# A nanobody against a DUF309 protein from Bacillales

The surface this nanobody covers on its target, a DUF309 domain-containing protein from Bacillales, is largely helical, with a stretch of acidic side chains beside aromatic and aliphatic ones. All structures and binding effects described here are computed predictions, and none has been measured.

Target sequence: MGHSPSGYPPLYVDFLYYFNVKQDYYECHEVLEELWLEEGRERFYQGLLQVAVGLYHFQNGNVGGALKMMRGALDKLSNYPDPVWMGIDLCQVKRRTKEYLEKLEQFQAKPFSFYAFEIQVTDEELRKRVEQRGR

Starting nanobody: EVQLVESGGGLVQAGGSLRLSCAASGRTFSISRMGWFRQAPGKERTFVARIRLRLGITYYADSVKGRFTISRDNAKNTVYLQMNSLKPEDTAIYYCAAKLFSGEPGGPYYWGQGTQVTVSS

Backbone model:
Amino acid sequence: MGHSPSGYPPLYVDFLYYFNVKQDYYECHEVLEELWLEEGRERFYQGLLQVAVGLYHFQNGNVGGALKMMRGALDKLSNYPDPVWMGIDLCQVKRRTKEYLEKLEQFQAKPFSFYAFEIQVTDEELRKRVEQRGR
Amino acid sequence: EVQLVESGGGLVQAGGSLRLSCAASGRTFSISRMGWFRQAPGKERTFVARIRLRLGITYYADSVKGRFTISRDNAKNTVYLQMNSLKPEDTAIYYCAAKLFSGEPGGPYYWGQGTQVTVSS
């Protein structure tokens, strides 16, 4: 899973490109679903998928859908306790997702506008592959 | 609800070609990907090809790469499977499948009723 940095799946690189560079959360869903099927249905990919779909729903005005996805994402990612996992700062992803969830839970009383966040890529080879994907 | 209707199956000699069509109707706006699976007699249904509809990105089973091509006609809500260099082992019922956009991976496929492809040696 995270045991071969040089073996990062191309679809995982695509996900990070769509998430960080394009902010295209629909395509994040598409690539992560394919990756999830290819990689033995790992909950890590399902969790990341739900972060992206949560952002997609909120971006489109669906607060309830965003709430559901952000809760599901944190539940799945809780199974991965390492602060760095699969070449990214997973602790940062969980923190950003929790911040989003807390704001969504209070949306009726304290509405707020969509904002993006970037997943910190910690592995240099992975970072280079994501940058090169855009070329 | 989505309905899928396949067409284009038939009998063909080894080395020949066929083009399958799958027309989608109903709530087609929600479909995020479409594809083809096949089931040979006595075997389980297996993946053949898939297309992500928004960007047109394609995936193929190893056994058909280079011989089969999946494509989409946006105006007709239809996907095609162009099958070239057919072999007897391609003989199967070919099923069209569609998947809706979902927050849960592995959400349900909608299936057509299938179209028979028979490749004679």
């Amino acid at each position: 899973m995270g045991h071969s940095p040089s073996g990062y799946p191309p679809l995982y690189v695509d996900f990070l490109y769509y998430f960080n560079v394009k902010q295209d959360y629909y395509e994040c869903h598409e690539v992560l679903e394919e990756l999830w099927l290819e990689e033995g249905r790992e909950r890590f990919y399902q969790g990341l998928l739900q972060v992206a779909v949560g952002l997609y729903h909120f971006q489109n005005g669906n607060v309830g859908g965003a709430l559901k996805m952000m809760r599901g994402a944190l539940d799945k990612l809780s199974n991965y306790p390492d602060p760095v996992w699969m070449g990214i700062d997973l602790c940062q992803v969980k923190r950003r997702t929790k911040e989003y969830l807390e704001k969504l839970e209070q949306f009726q009383a304290k509405p707020f506008s969509f904002y993006a966040f970037e997943i910190q890529v910690t592995d240099e080879e992975l970072r280079k592959r994501v940058e090169q994907r855009g070329r | 609800e989505v309905q899928l209707v396949e067409s284009g199956g038939g009998l063909v000699q080894a080395g020949g070609s066929l083009r399958l069509s799958c027309a989608a109707s109903g709530r087609t706006f929600s479909i995020s990907r479409m594809g083809w699976f096949r089931q040979a007699p006595g075997k389980e249904r297996t993946f053949v090809a898939r297309i992500r509809l928004r960007l047109g990105i394609t995936y193929y089973a190893d056994s058909v790469k280079g011989r089969f091509t999946i494509s989409r006609d946006n105006a007709k809500n239809t996907v095609y499977l162009q099958m070239n260099s057919l072999k007897p082992e391609d003989t199967a019922i070919y099923y069209c499948a569609a998947k809706l956009f979902s927050g849960e991976p592995g959400g349900p496929y909608y299936w057509g009723q299938g179209t028979q492809v028979t490749v004679s040696s």

Residues are numbered sequentially along each chain, without an antibody numbering scheme. Each round mutates the current lead, initially the starting nanobody, and is compared with it.

## 1. K99R and E104D

With K99R and E104D, both in CDR3, predicted binding is improved. Arg99 keeps the lysine's salt bridge to target Glu33, and binder Arg33 gains one to the same glutamate. The shorter Asp104 gives up hydrogen bonds to target Gln46 and Gln50 and only grazes Lys68. Better charge pairing may outweigh that loss, though neither mutation is isolated. This variant becomes the current lead.

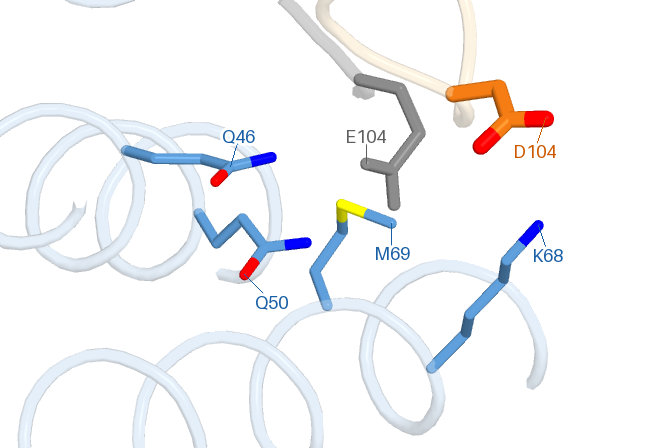
E104D near target Gln46, Gln50, Lys68 and Met69, with the old side chain gray, the new one orange and target residues blue. Here and below, any dashes link polar atoms that lie close in one sampled model; the description keeps to bonds found in a majority of the models.

## 2. F101V and G103N

Predicted affinity falls sharply with the CDR3 mutations F101V and G103N, and no reliable pose emerges. In the lead, Phe101 nestles against target Tyr26, His29, Val53 and Tyr56, while Gly103 brushes Met69. Valine is probably too small to fill that largely aromatic site, and asparagine may crowd the loop. The lead stays.

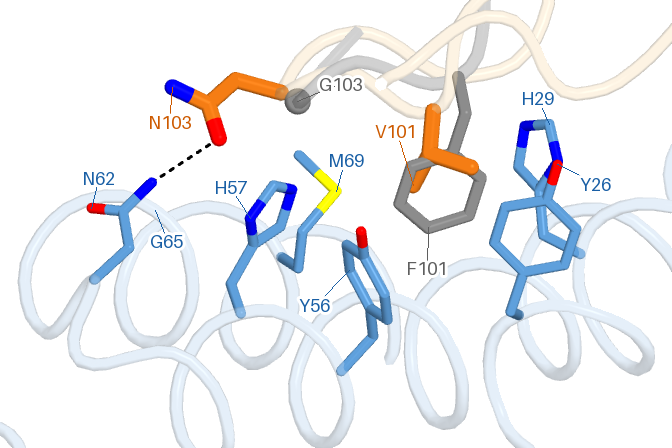
F101V and G103N with target Tyr26, His29, Tyr56 and Met69.

## 3. R33H and R50S

The variant carrying R33H in CDR1 and R50S in CDR2 is predicted to bind far worse and cannot be placed with confidence. Binder Arg33 forms salt bridges with target Glu30 and Glu33, and Arg50 with Glu34. Serine and a mostly neutral histidine presumably lack the charge and reach these glutamates call for. Neither is kept.

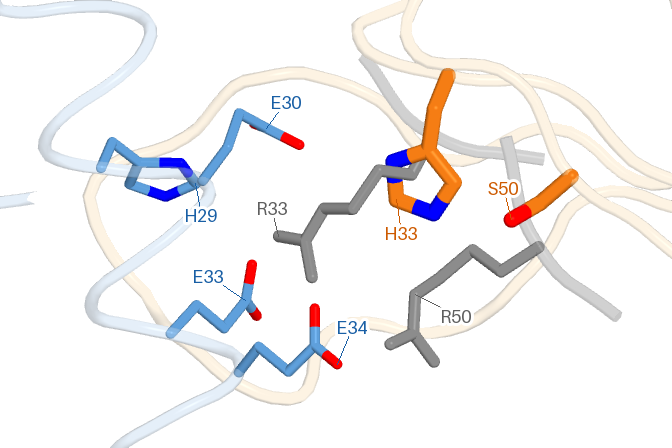
R33H and R50S with target Glu30, Glu33 and Glu34.

## 4. R52H and R54Y

Together, R52H and R54Y in CDR2 underperform badly in silico, leaving the binding mode uncertain. Both arginines pair with target Glu27, and Arg54 also with Asp24; they lie against target Glu30 and Tyr26, respectively. Aromatic replacements could offer packing but would likely leave the acidic groups without counter-charges. The arginines stay.

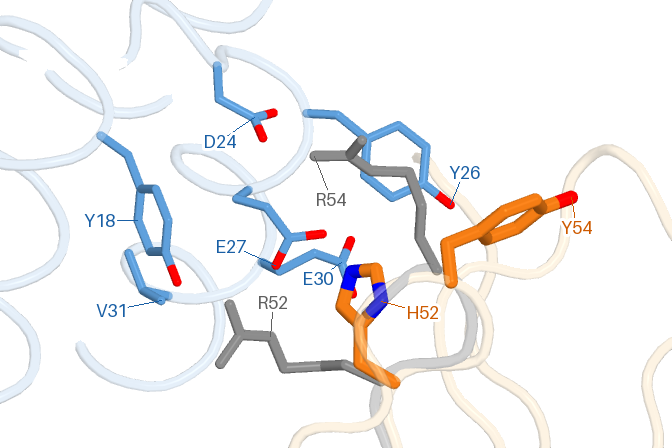
R52H and R54Y, laid onto the earlier design's pose, with target Asp24, Tyr26, Glu27 and Glu30.

## 5. I31L and S102M

Predicted binding is reduced by I31L in CDR1 and S102M in CDR3. Leu31 skims target Tyr26 as the isoleucine does, while Met102 trades serine's faint touch on target Val53 for no lasting contact. Binder Pro105 gains packing on target Gln50, and Arg54 loses its packing on Glu27. These small changes do not clearly explain the result, and the lead stands.

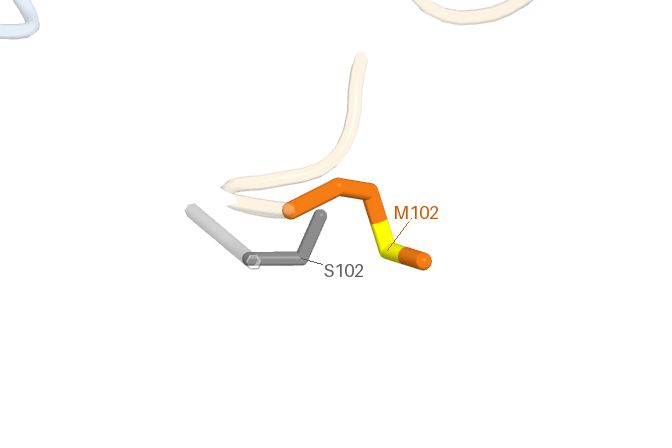
S102M, with no target residue close enough to be drawn.

## 6. R50L and G107P

Combining R50L in CDR2 with G107P in CDR3 makes predicted affinity fall steeply, with no dependable pose. Leucine cannot replace Arg50's salt bridge to target Glu34. Gly107 hardly meets target Glu33, but proline could restrict the loop's shape. As in round 3, an uncharged residue 50 accompanies a large loss, although never alone. Both mutations are dropped.

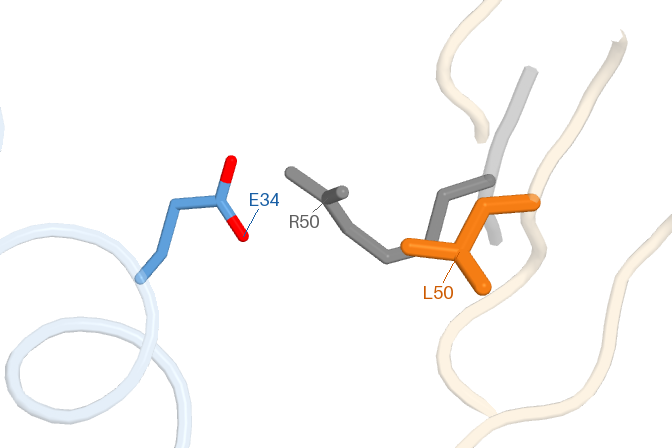
R50L with target Glu34.

## 7. R99L and P105N

The CDR3 pair R99L and P105N is predicted to bind worse. Leu99 rests against target Glu33 without the arginine's salt bridge. Asn105 contacts target Trp36 and Gln46 in place of proline's packing on Leu49. Losing a charge pair and a nonpolar contact plausibly costs more than the new contacts return, so the lead is retained.

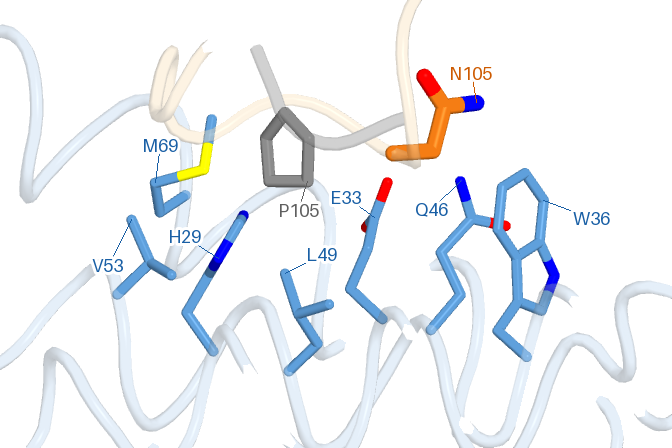
P105N with target Trp36, Gln46 and Leu49.

## 8. S32A and L55N

With S32A in CDR1 and L55N in CDR2, predicted binding is greatly reduced and the pose is unresolved. Ser32 sits against target Tyr26 and hydrogen-bonds to Glu30, while Leu55 leans on Glu27. Alanine has no hydroxyl to donate, and asparagine offers less nonpolar surface, so either could contribute. Neither is carried forward.

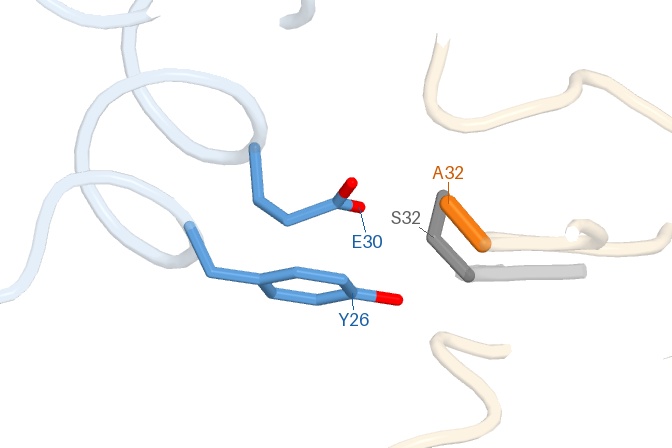
S32A with target Tyr26 and Glu30.

## 9. R33K and F101L

R33K in CDR1 with F101L in CDR3 underperforms the current lead in silico. Lys33 preserves the salt bridges to target Glu30 and Glu33. Leu101 still meets target Tyr26, His29 and Tyr56 and adds a backbone hydrogen bond to His57, but loses Val53.

The pose shifts: binder Phe29 reaches target Tyr56 and Asn60, while the salt bridges from Arg50 to target Glu34 and Arg54 to Glu27 break. Leucine may seat differently from the flat phenyl ring, but this round cannot separate the mutations. The lead remains.

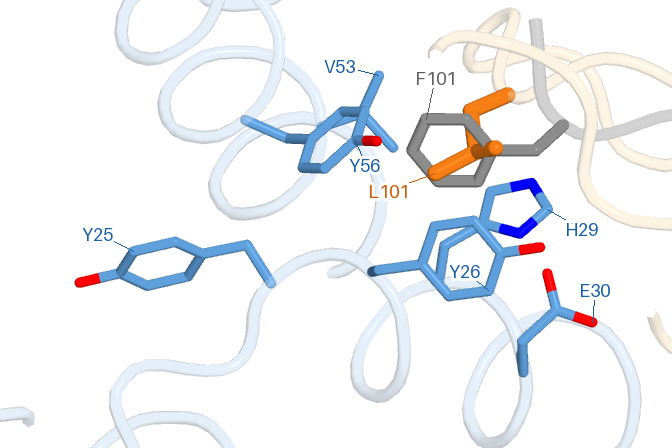
F101L with target Tyr26, His29, Val53 and Tyr56.

## 10. G103P and G106M

Predicted affinity falls when CDR3 takes G103P and G106M. Pro103 makes only glancing contact with target Val53, His57 and Met69, the last of which glycine also brushes. Met106 settles on target Trp36, but Gly106's backbone hydrogen bond to Glu33 disappears. The loop may need the backbone freedom of glycine, and both glycines stay.

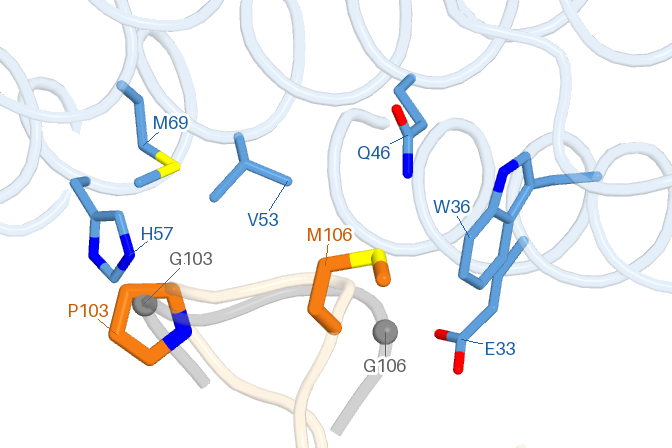
G103P and G106M with target Glu33, Trp36, Val53, His57 and Met69.

## 11. I31W and S32N

The CDR1 mutations I31W and S32N give a variant predicted to bind much worse, without a trustworthy pose. Ile31 only skims target Tyr26, whereas Ser32 packs there and hydrogen-bonds to Glu30. Two larger side chains may not fit this close approach, even though asparagine can donate hydrogen bonds. The pair is set aside.

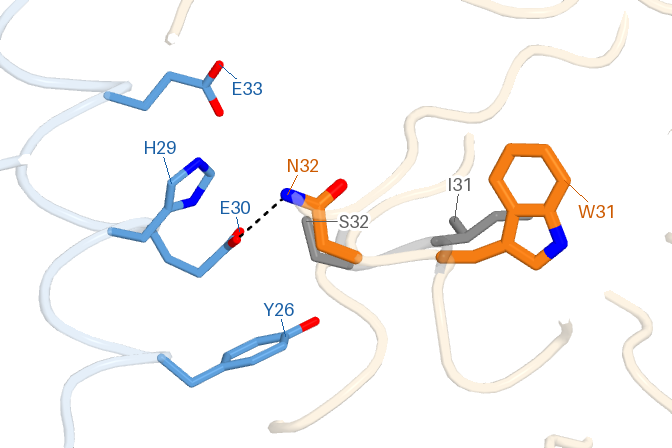
S32N and I31W with target Tyr26, His29, Glu30 and Glu33.

## 12. S32D and S102T

Predicted binding is severely reduced by S32D in CDR1 and S102T in CDR3, and the placement is uncertain. Aspartate would replace serine's hydrogen bond to target Glu30 with likely charge repulsion. Threonine adds a branch where Ser102 has only slight contact with target Val53. The paired losses with alanine, asparagine and aspartate suggest that position 32 suits a small hydroxyl. The lead is unchanged.

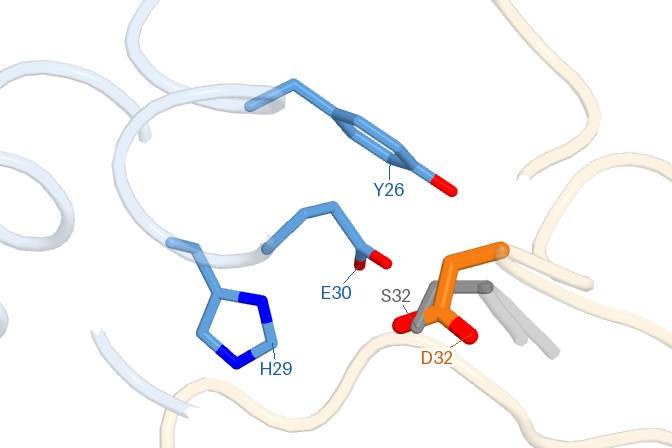
S32D with target Tyr26, His29 and Glu30.

## 13. F101V and G103T

F101V and G103T in CDR3 underperform by a wide margin in silico and yield no convincing pose. As in round 2, valine removes the ring that contacts target Tyr26, His29, Val53 and Tyr56. The repeat points toward Phe101, but both rounds also replace Gly103, near target Met69, so the cause may be shared. Both original residues are kept.

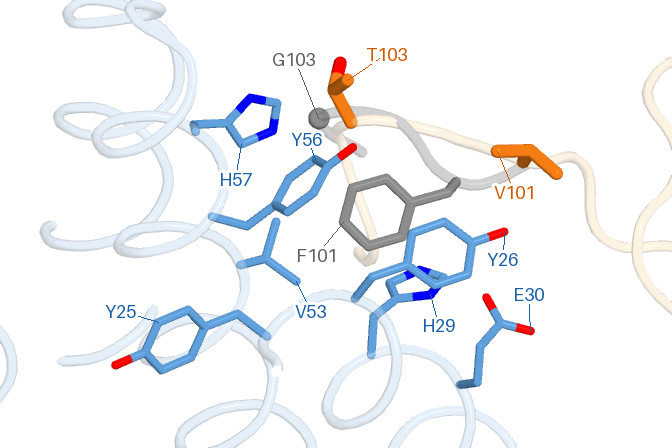
F101V and G103T with target Tyr26, His29, Val53 and Tyr56.

## 14. P105W and G106Y

With P105W and G106Y in CDR3, predicted affinity falls a long way. Trp105 extends proline's contact with target Leu49 to Trp36, Gln46 and Gln50. Tyr106 scarcely reaches Trp36 and loses glycine's backbone hydrogen bond to target Glu33. Binder Tyr59 gains packing on target Leu11, and Gly103 a backbone hydrogen bond to His57. The added contacts do not explain the loss; loop strain is one possibility. The lead holds.

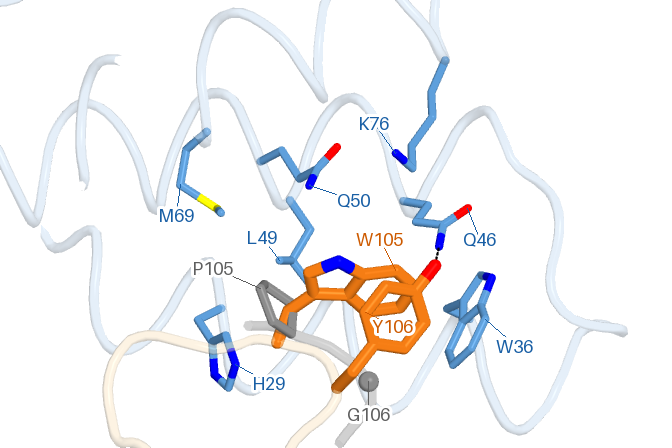
P105W and G106Y with target Trp36, Gln46, Leu49 and Gln50.

## 15. R33K and R50K

With R33K in CDR1 and R50K in CDR2, the nanobody is predicted to bind better. Lys33 keeps the salt bridges to target Glu30 and Glu33, though it packs only on Glu30, and Lys50 keeps the bridge to Glu34. The contacts show no obvious gain, but slimmer cations may fit these glutamates more easily. R33K also appears in round 9, hinting that the loss there stems from F101L or the combination. This variant becomes the current lead.

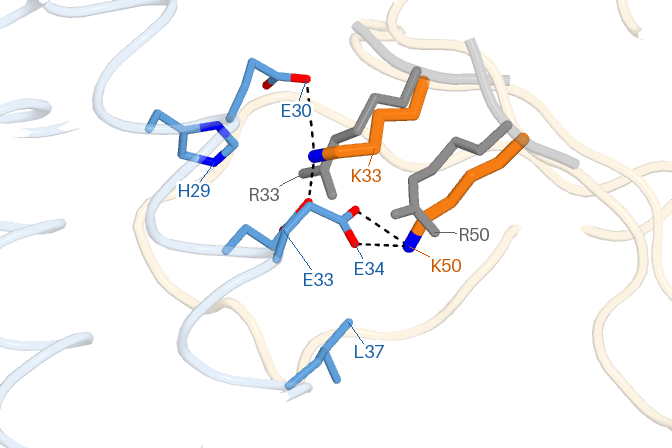
R33K and R50K with target Glu30, Glu33 and Glu34.

## 16. G103P and G106M

On the new lead, G103P and G106M in CDR3 leave predicted binding greatly reduced. Gly103 now has a backbone hydrogen bond to target Gln50, which Pro103 exchanges for weak brushes with His57 and Met69. Met106 packs on target Trp36, which glycine only grazes. As in round 10, a backbone bond is lost and added packing apparently fails to compensate. The lead is kept.

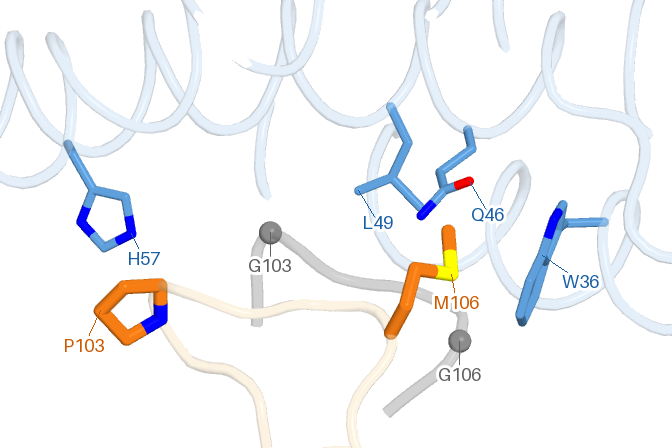
G103P and G106M, with the old binder laid onto the new pose, near target Trp36, Gln46, Leu49 and His57.

## What the target wants from a binder

The best design is the lead from round 15, carrying R33K, R50K, K99R and E104D. It has a confidently modelled interface and is predicted to bind far better than the starting nanobody.

Final nanobody: EVQLVESGGGLVQAGGSLRLSCAASGRTFSISKMGWFRQAPGKERTFVAKIRLRLGITYYADSVKGRFTISRDNAKNTVYLQMNSLKPEDTAIYYCAARLFSGDPGGPYYWGQGTQVTVSS

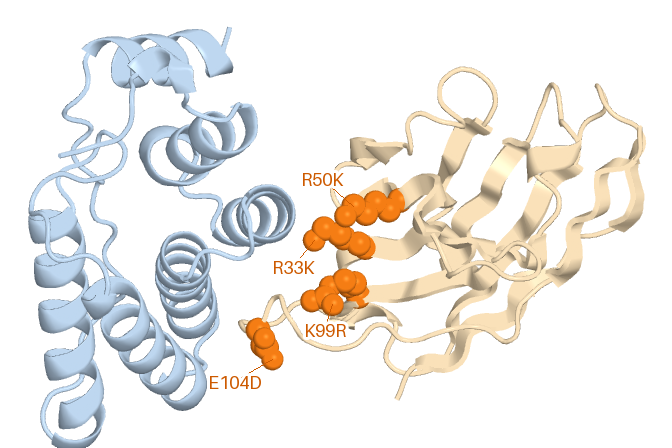
The whole final complex, with the target pale blue, the binder pale orange and side chains that differ from the start as orange spheres.

The predictions favor long, positively charged side chains across the acidic stretch. Binder Lys33 pairs with target Glu30 and Glu33, Lys50 with Glu34, Arg99 with Glu33, Arg52 with Glu27, and Arg54 with Asp24 and Glu27. Binder Ser32 adds a small hydrogen-bond donor for Glu30, while Leu55 and Tyr59 rest on Glu27 and Glu34.

In CDR3, they favor an aromatic Phe101 against target Tyr26, His29, Val53 and Tyr56, and a compact Pro105 against Trp36, Gln46 and Leu49. Small residues complete the loop, with Ser102 and Gly103 making backbone hydrogen bonds to target His29 and Gln50.

Since every mutation is tested in a pair, individual roles remain inferences. Still, the predictions argue against removing the positive charges, placing an acid at binder position 32, shrinking Phe101, or replacing the CDR3 glycines with bulky or rigid residues, even where these add contacts.